The target was a DUF1579 domain-containing protein from Actinomycetes.

Target sequence: MDDELRRLDRLTGTWKVTGGVTGTTTYEWLDGGHFLVQRGVLDHDGHRVSMTEIIGRDHPFGEEPGTEIKARAYDADGNTLDYVYELDGDTLTIWGGFKGSPGYFRGTFDATGDRLTGDWVYPGGGYHAEMERIA

Starting binder sequence: MTLEELQAQVEENLKELKRLAEEKGDEETGQHYEYYRRNAHMFENDPEKLKGFIDSQDDTIERLKQ

Predicted complex (target, then binder):
């Protein structure tokens, strides 16, 4: 069965992040395999912030799960950030807030699956990011 | 423009986006308003980034009026 959420298994592991931000991030599944959790510590322009993000489908009790892969991130500064994930082949898109928003990440896994290279694009800025699986 | 003037322009554009969201009532317009509202203070003290943010607001407002 071809399940877009399951294909995010490509993210599991520990990654060294370089480019416009630097640091380390880790992805792992919660028990049950319905939610992927990212925990990272990233430095952006000299500001170092830890964060946790939970990624999965919205699922009200007694109903079918939603089709969009949604996420919420919680950082050490107390910010909450909402995202929508899409994985099309080797291309990962992370939309800020909603699908089609002006702020998003788009990156591509290389042939090994151990490198992800892309860019954050958003009003007023943006940066290049590279991720290399180190574990 | 001064930093204060740029900040004021961001707020004026938020008012226009809110008005468009209320007038049109569609999901897309509301989502764009909410995006800019939630991110309006990300670059509060950076004139270059504020200019880019304002340009993005202007483009979005123009498109949503069509």
């Amino acid at each position: 069965m071809d399940d877009e959420l399951r294909r995010l298994d490509r993210l599991t592991g520990t990654w060294k992040v370089t480019g416009g931000v630097t640091g380390t991030t880790t992805y792992e599944w919660l028990d049950g395999g319905h939610f992927l959790v990212q925990r990272g510590v990233l430095d952006h322009d000299g500001h170092r912030v830890s964060m946790t993000e939970i990624i999965g489908r919205d699922h009200p009790f007694g109903e079918e799960p939603g089709t969009e892969i949604k996420a919420r991130a919680y950082d050490a500064d107390g910010n909450t950030l909402d995202y929508v994930y899409e994985l099309d082949g080797d291309t990962l898109t992370i939309w800020g807030g909603f699908k089609g928003s002006p702020g998003y990440f788009r990156g591509t896994f290389d042939a090994t699956g151990d490198r992800l290279t892309g860019d954050w694009v958003y009003p007023g800025g943006g940066y290049h990011a590279e991720m290399e699986r180190i574990a | 423009m001064t930093l204060e003037e740029l900040q004021a322009q961001v707020e004026e554009n938020l008012k226009e986006l809110k008005r468009l969201a209320e007038e049109k009532g569609d999901e897309e317009t509301g989502q764009h308003y909410e995006y800019y509202r939630r991110n309006a203070h990300m670059f509060e003290n950076d004139p270059e980034k504020l200019k880019g943010f304002i340009d993005s607001q202007d483009d979005t407002i123009e498109r949503l009026k069509q």

All structures and all changes in binding described here came from computation, not from measurement.

The first variant carried K49→V, in helix 3 of the binder, and the modelled interface improved. The lysine had rested against target G124, whereas the valine packed on target Y122. A compact nonpolar side chain may suit this tyrosine and its neighbouring loop better than a long, charged one. Nearby contacts also shifted, with binder Y35 gaining target F98 and losing P123, so the benefit may not have been purely local. This variant became the template.

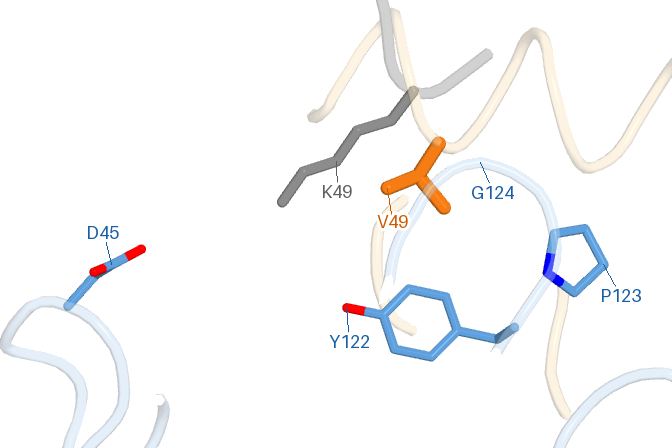
K49→V is shown near target D45, Y122, P123 and G124, with the old side chain in gray, the new one in orange and the target residues in blue. Dashes in these pictures mark polar contacts in a single prediction; the text follows the consensus of the predictions, so the two can differ.

With Y35→T, in helix 2, the modelled interface deteriorated sharply. The tyrosine had lain across target G96, F98, P102 and G103, and with threonine no reliable bound arrangement emerged. Glycines leave their backbone exposed for a flat ring to lie on, and threonine was probably too short to cover that surface. The template kept Y35.

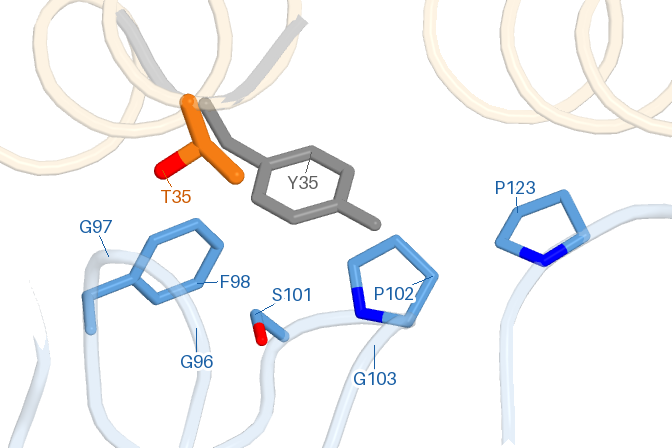
Y35→T is laid onto the template's pose, beside target G96, F98, P102 and G103.

E48→Q, in helix 3, left the modelled interface essentially unchanged. Both side chains only grazed target G124, so the negative charge seemed to matter little here. Binder F53 settled against target P123 without evident benefit, and the substitution was not kept.

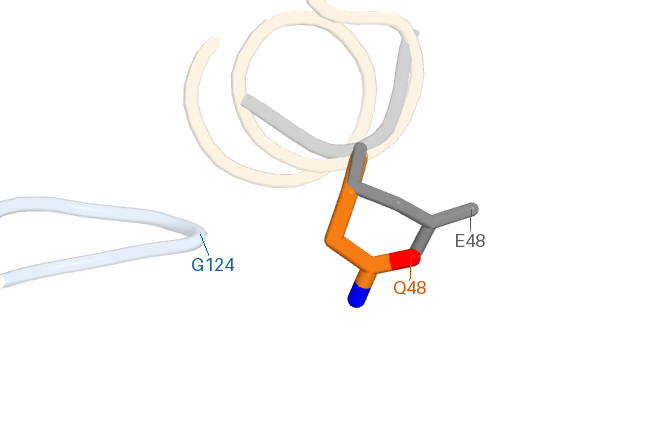
E48→Q is shown with target G124.

The modelled interface improved with H32→F, in helix 2. The template's histidine had packed on target F98, while phenylalanine reached both F98 and P102. Replacing a polar ring with a hydrophobic one plausibly suited these nonpolar loop residues. Elsewhere on the binder, Y35 added contacts with target S101 and P123, F53 met P123, and V49 lost its contact with Y122. F32 joined V49 in the template.

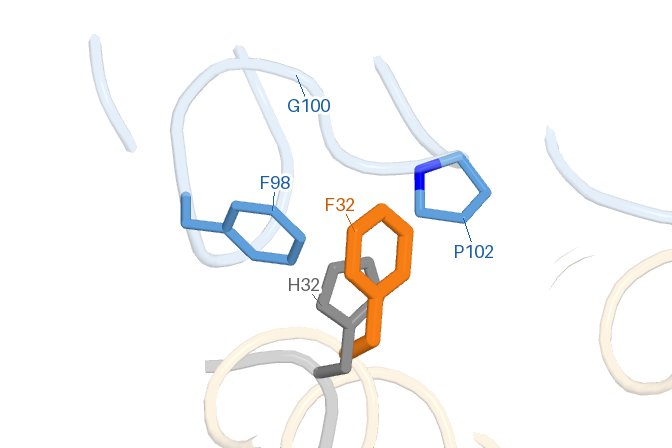
H32→F is shown with target F98, G100 and P102.

R38→E reversed a charge in helix 2, and the modelled interface deteriorated markedly. The arginine had hydrogen-bonded to target T80, including its backbone, despite lying near the positive target R72. Glutamate bonded to the backbone of target D82 instead, which brought it close to that residue's own negative charge. Loss of the T80 bonds and repulsion from D82 probably both contributed, and R38 stayed.

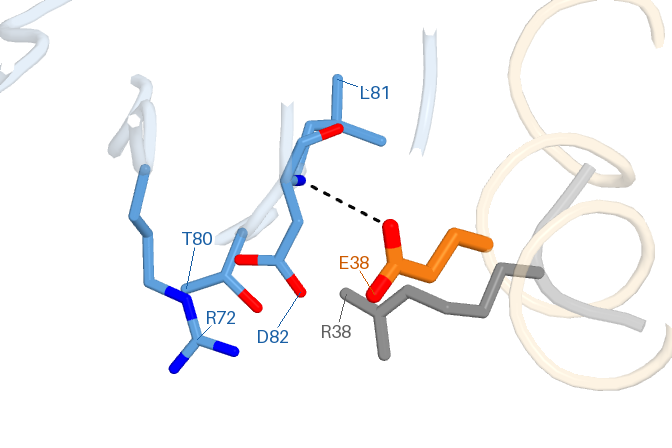
R38→E is shown among target R72, T80, L81 and D82.

A large deterioration of the modelled interface followed F43→K, in helix 2. The phenylalanine had packed against target Y122, but the lysine variant could not be placed on the target with confidence. A flexible, charged chain was presumably a poor replacement for a ring that covered another aromatic residue. The substitution was dropped.

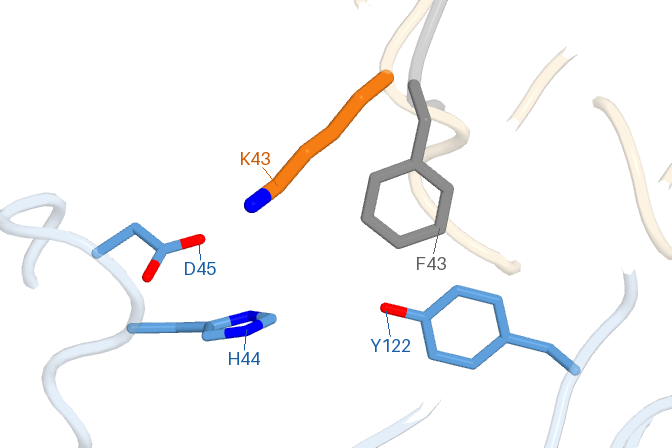
F43→K is overlaid on the template's pose, near target H44, D45 and Y122.

G52→L added a side chain in helix 3, and the modelled interface deteriorated substantially. The glycine had made only slight contact with target P123 and G124. Leucine packed on G124, but binder Y35 lost target S101, and binder R38 lost its hydrogen bond to the backbone of T80. The added bulk may have wedged the binder away from its better contacts along helix 2. The template retained glycine.

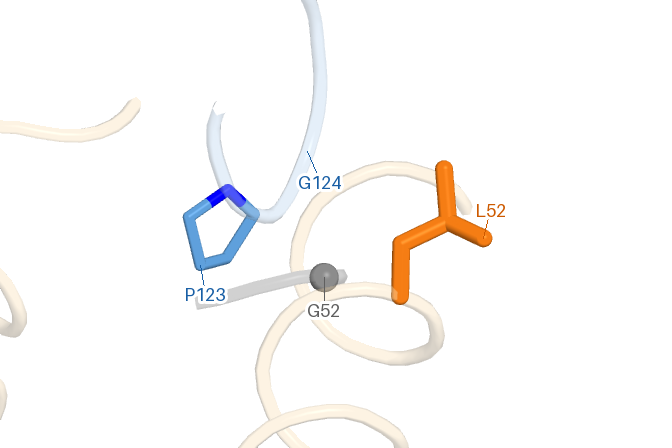
G52→L is shown beside target P123 and G124.

N39→R, in helix 2, improved the modelled interface. The asparagine had made no lasting contact with the target, while arginine packed on target L81 and G96, and binder M42 also came against L81. The gain seemed to come from reach, since arginine's long hydrocarbon stem and flat end can lie along a surface that asparagine is too short to touch. Although binder Y35 and F53 both lost contact with target P123, R39 was carried into the template.

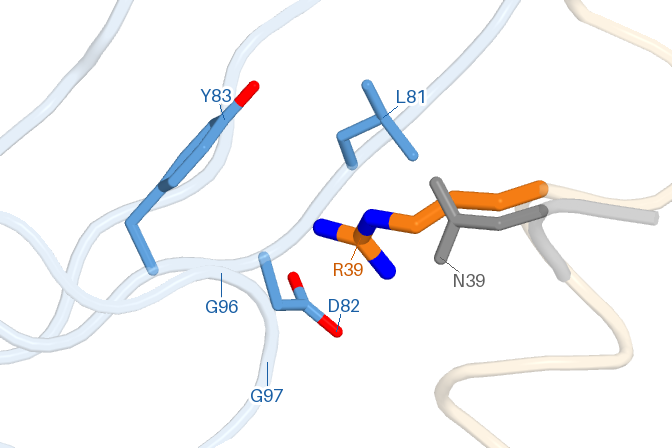
N39→R is shown with target L81, D82, Y83, G96 and G97.

Shortening a helix 2 side chain with Q31→N made no appreciable difference to the modelled interface. Asparagine packed on target F98 as glutamine had, suggesting that this contact did not depend on the extra length. Q31 remained in the template.

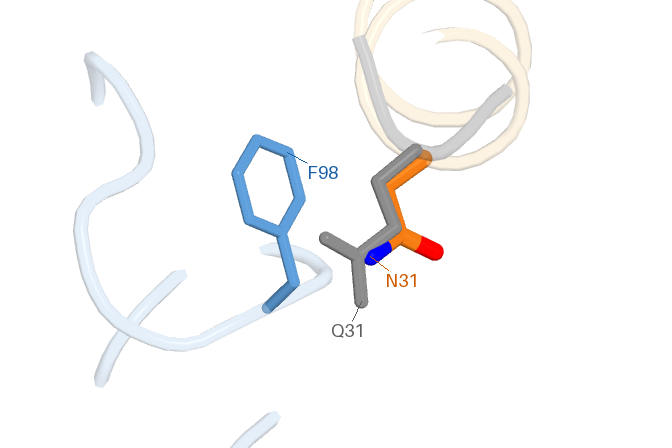
Q31→N is shown next to target F98.

With F53→W, in helix 3, the modelled interface held steady. Phenylalanine had only brushed target P123 and G124, and the larger tryptophan packed on P123. Binder R39 also gained a hydrogen bond to the backbone of target D82, and binder V49 returned to Y122. There was evidently room for a bigger ring, but the added contacts brought no clear predicted gain, and the variant was set aside.

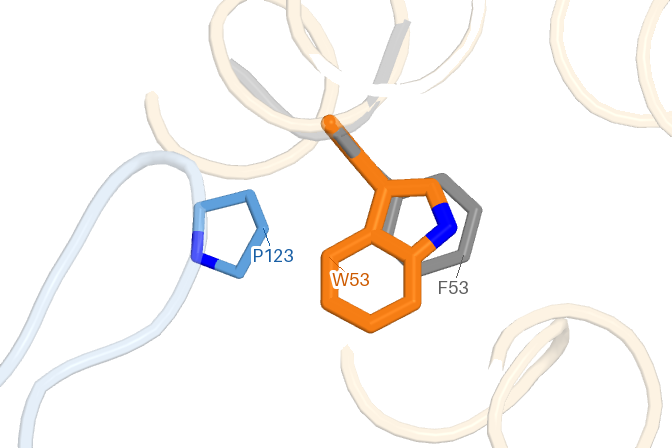
F53→W is shown with target P123.

F32→V left the modelled interface about where it was. Valine kept the packing on target F98 but no longer reached P102, while binder R39 formed a hydrogen bond to the backbone of target D82. Taken with the earlier replacement of histidine, this suggested that a nonpolar contact with F98 mattered more than a ring, although the new bond could have offset a small loss. The template kept F32.

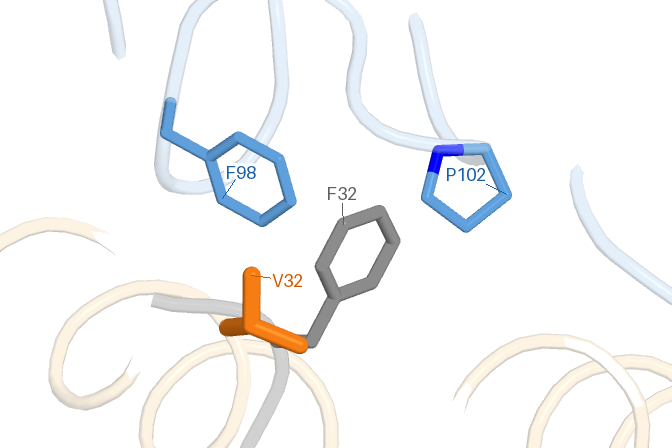
F32→V is shown beside target F98 and P102.

The modelled interface was also much the same after Q31→E. Glutamate has nearly the shape of glutamine and packed on target F98 in its place. The charged tip could probably remain in water while the stem met the ring. The substitution was not adopted.

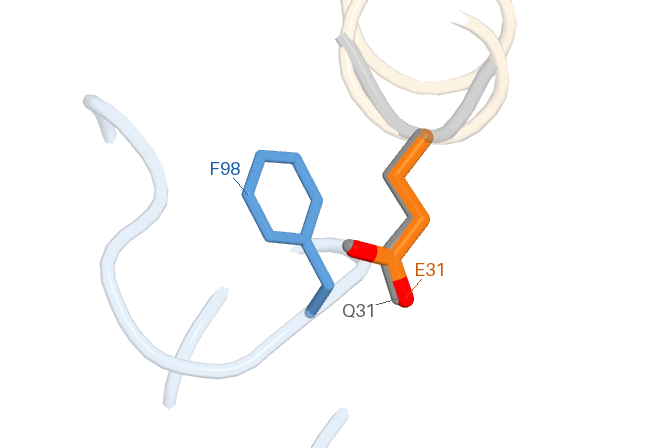
Q31→E is shown with target F98.

E48→D had no notable effect on the modelled interface. Aspartate preserved the charge on a shorter side chain and, like glutamate, scarcely reached target G124. The template was left as it stood.

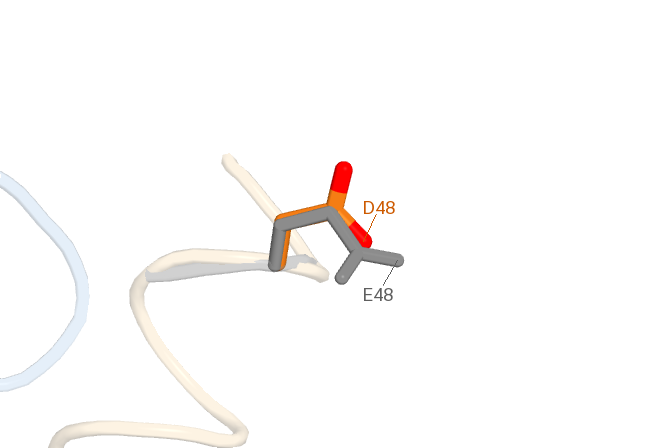
E48→D is shown with no target residue close enough to draw.

After E48→S, the modelled interface neither improved nor deteriorated appreciably. Serine gave up both length and charge yet had the same marginal contact with target G124. Along with the glutamine and aspartate variants, it marked binder position 48 as peripheral. E48 was retained.

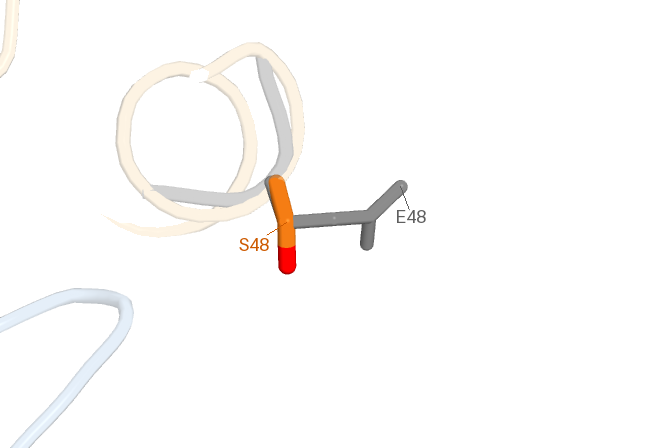
E48→S is shown, with no target residue near enough to appear.

Y35→E caused the modelled interface to deteriorate severely. In this template, the tyrosine packed on target G96, F98, S101, P102 and G103 and hydrogen-bonded to the backbone of G103. With glutamate, no dependable binding position was found. Like threonine, it lacked the broad ring that covered this loop, and placing a charge there may have added a further cost. Y35 stayed.

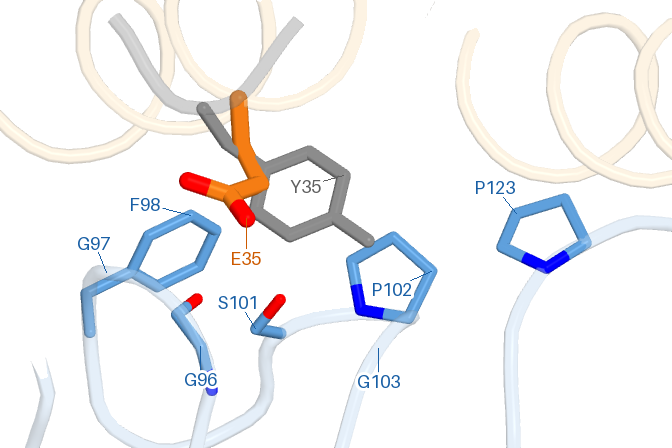
Y35→E is shown with target G96, F98, S101, P102 and G103 and their neighbours.

When Y36→L was made in helix 2, the modelled interface deteriorated greatly. The tyrosine had only skimmed target P102, yet the leucine variant had no convincing placement on the target. So light a contact did not explain the loss. The ring may have supported neighbouring side chains or the packing of the binder's own helices. The variant was discarded.

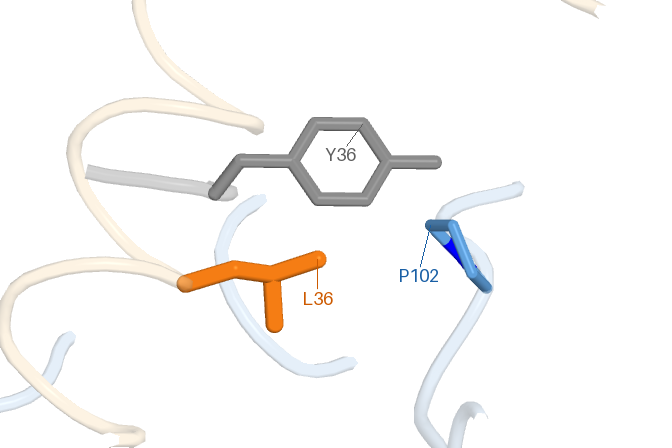
Y36→L is laid onto the template's pose, next to target P102.

The modelled interface deteriorated with F53→L, though less drastically. Leucine packed on target P123, which phenylalanine had hardly touched, and binder Y35, Y36 and R39 gained contacts with target P123, P102 and Y122, respectively. However, Y35 lost its packing on G96 and S101 and its hydrogen bond to G103. Since tryptophan had been tolerated, an aromatic residue at position 53 may help hold the binder so that Y35 sits fully against its loop. F53 was kept.

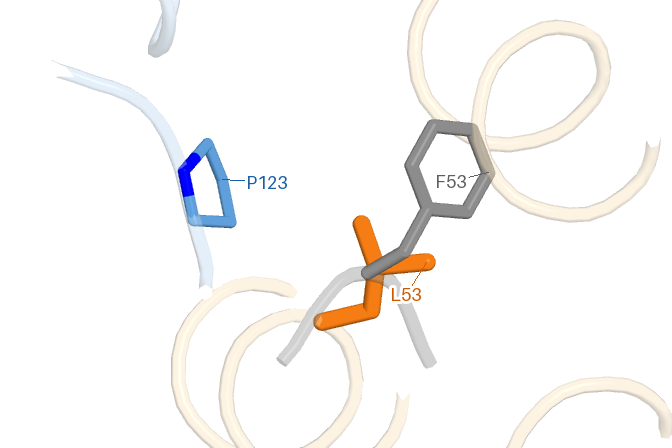
F53→L is shown beside target P123.

Y36→K led to a steep deterioration of the modelled interface. Where tyrosine had lightly touched target P102, lysine left the complex without a well-defined arrangement. A nonpolar and a charged replacement had now given the same result, which pointed to a need for the tyrosine's size or shape, although the contacts did not reveal why. The template kept Y36.

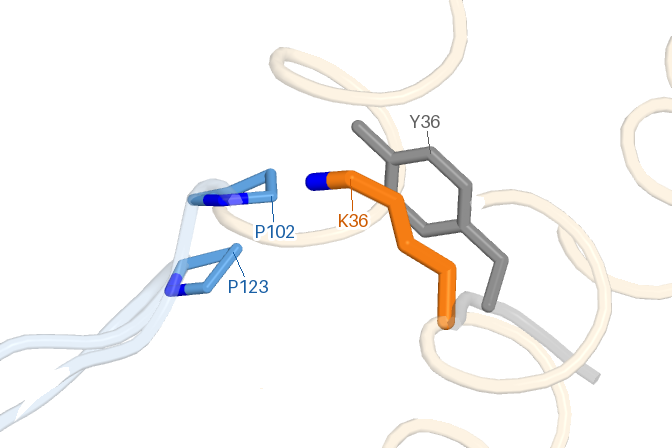
Y36→K is overlaid on the template's pose, near target P102 and P123.

The best design overall carried H32→F/N39→R/K49→V. Its modelled interface was greatly improved over that of the starting binder and was predicted with confidence.

Final binder sequence: MTLEELQAQVEENLKELKRLAEEKGDEETGQFYEYYRRRAHMFENDPEVLKGFIDSQDDTIERLKQ

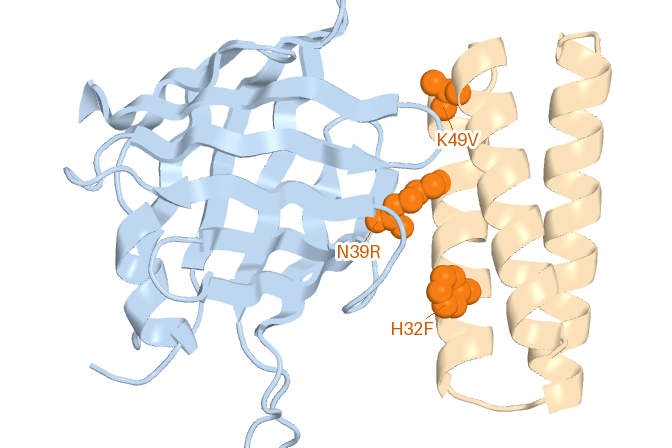
The final complex is shown with the target in pale blue, the binder in pale orange and the side chains that differ from the start as orange spheres.

For this target, the predictions favored a binder whose helix 2 laid rings and long side chains over the loop around target F98 and P102 and the adjoining strands. Binder Y35 was central, covering that loop and hydrogen-bonding to the backbone of G103. Beside it, position 32 did best with a hydrophobic side chain against target F98, whether phenylalanine or valine. Along the strands, the models favored arginine at binder position 38 for bonding to target T80, a long side chain such as arginine at 39 for reaching L81 and G96, and the ring of F43 against Y122. Binder M42 added packing on target L81 and S56 on P123, though neither was varied.

Several preferences involved binder residues with little direct contact. The predictions favored tyrosine at 36, glycine over leucine at 52 and an aromatic ring at 53. They also preferred valine to lysine at 49, even though its contact with target Y122 did not persist. Positions 31 and 48 accepted every polar or acidic replacement tried.

The changes predicted to weaken binding were removing the ring at binder position 35, 36, 43 or 53, placing an acid at 38 near target D82, and adding bulk at 52 against G124. New contacts with target P123 and G124 were no sure sign of progress, and the models disfavored them when they came at the expense of the hydrogen bonds made by binder Y35 or R38.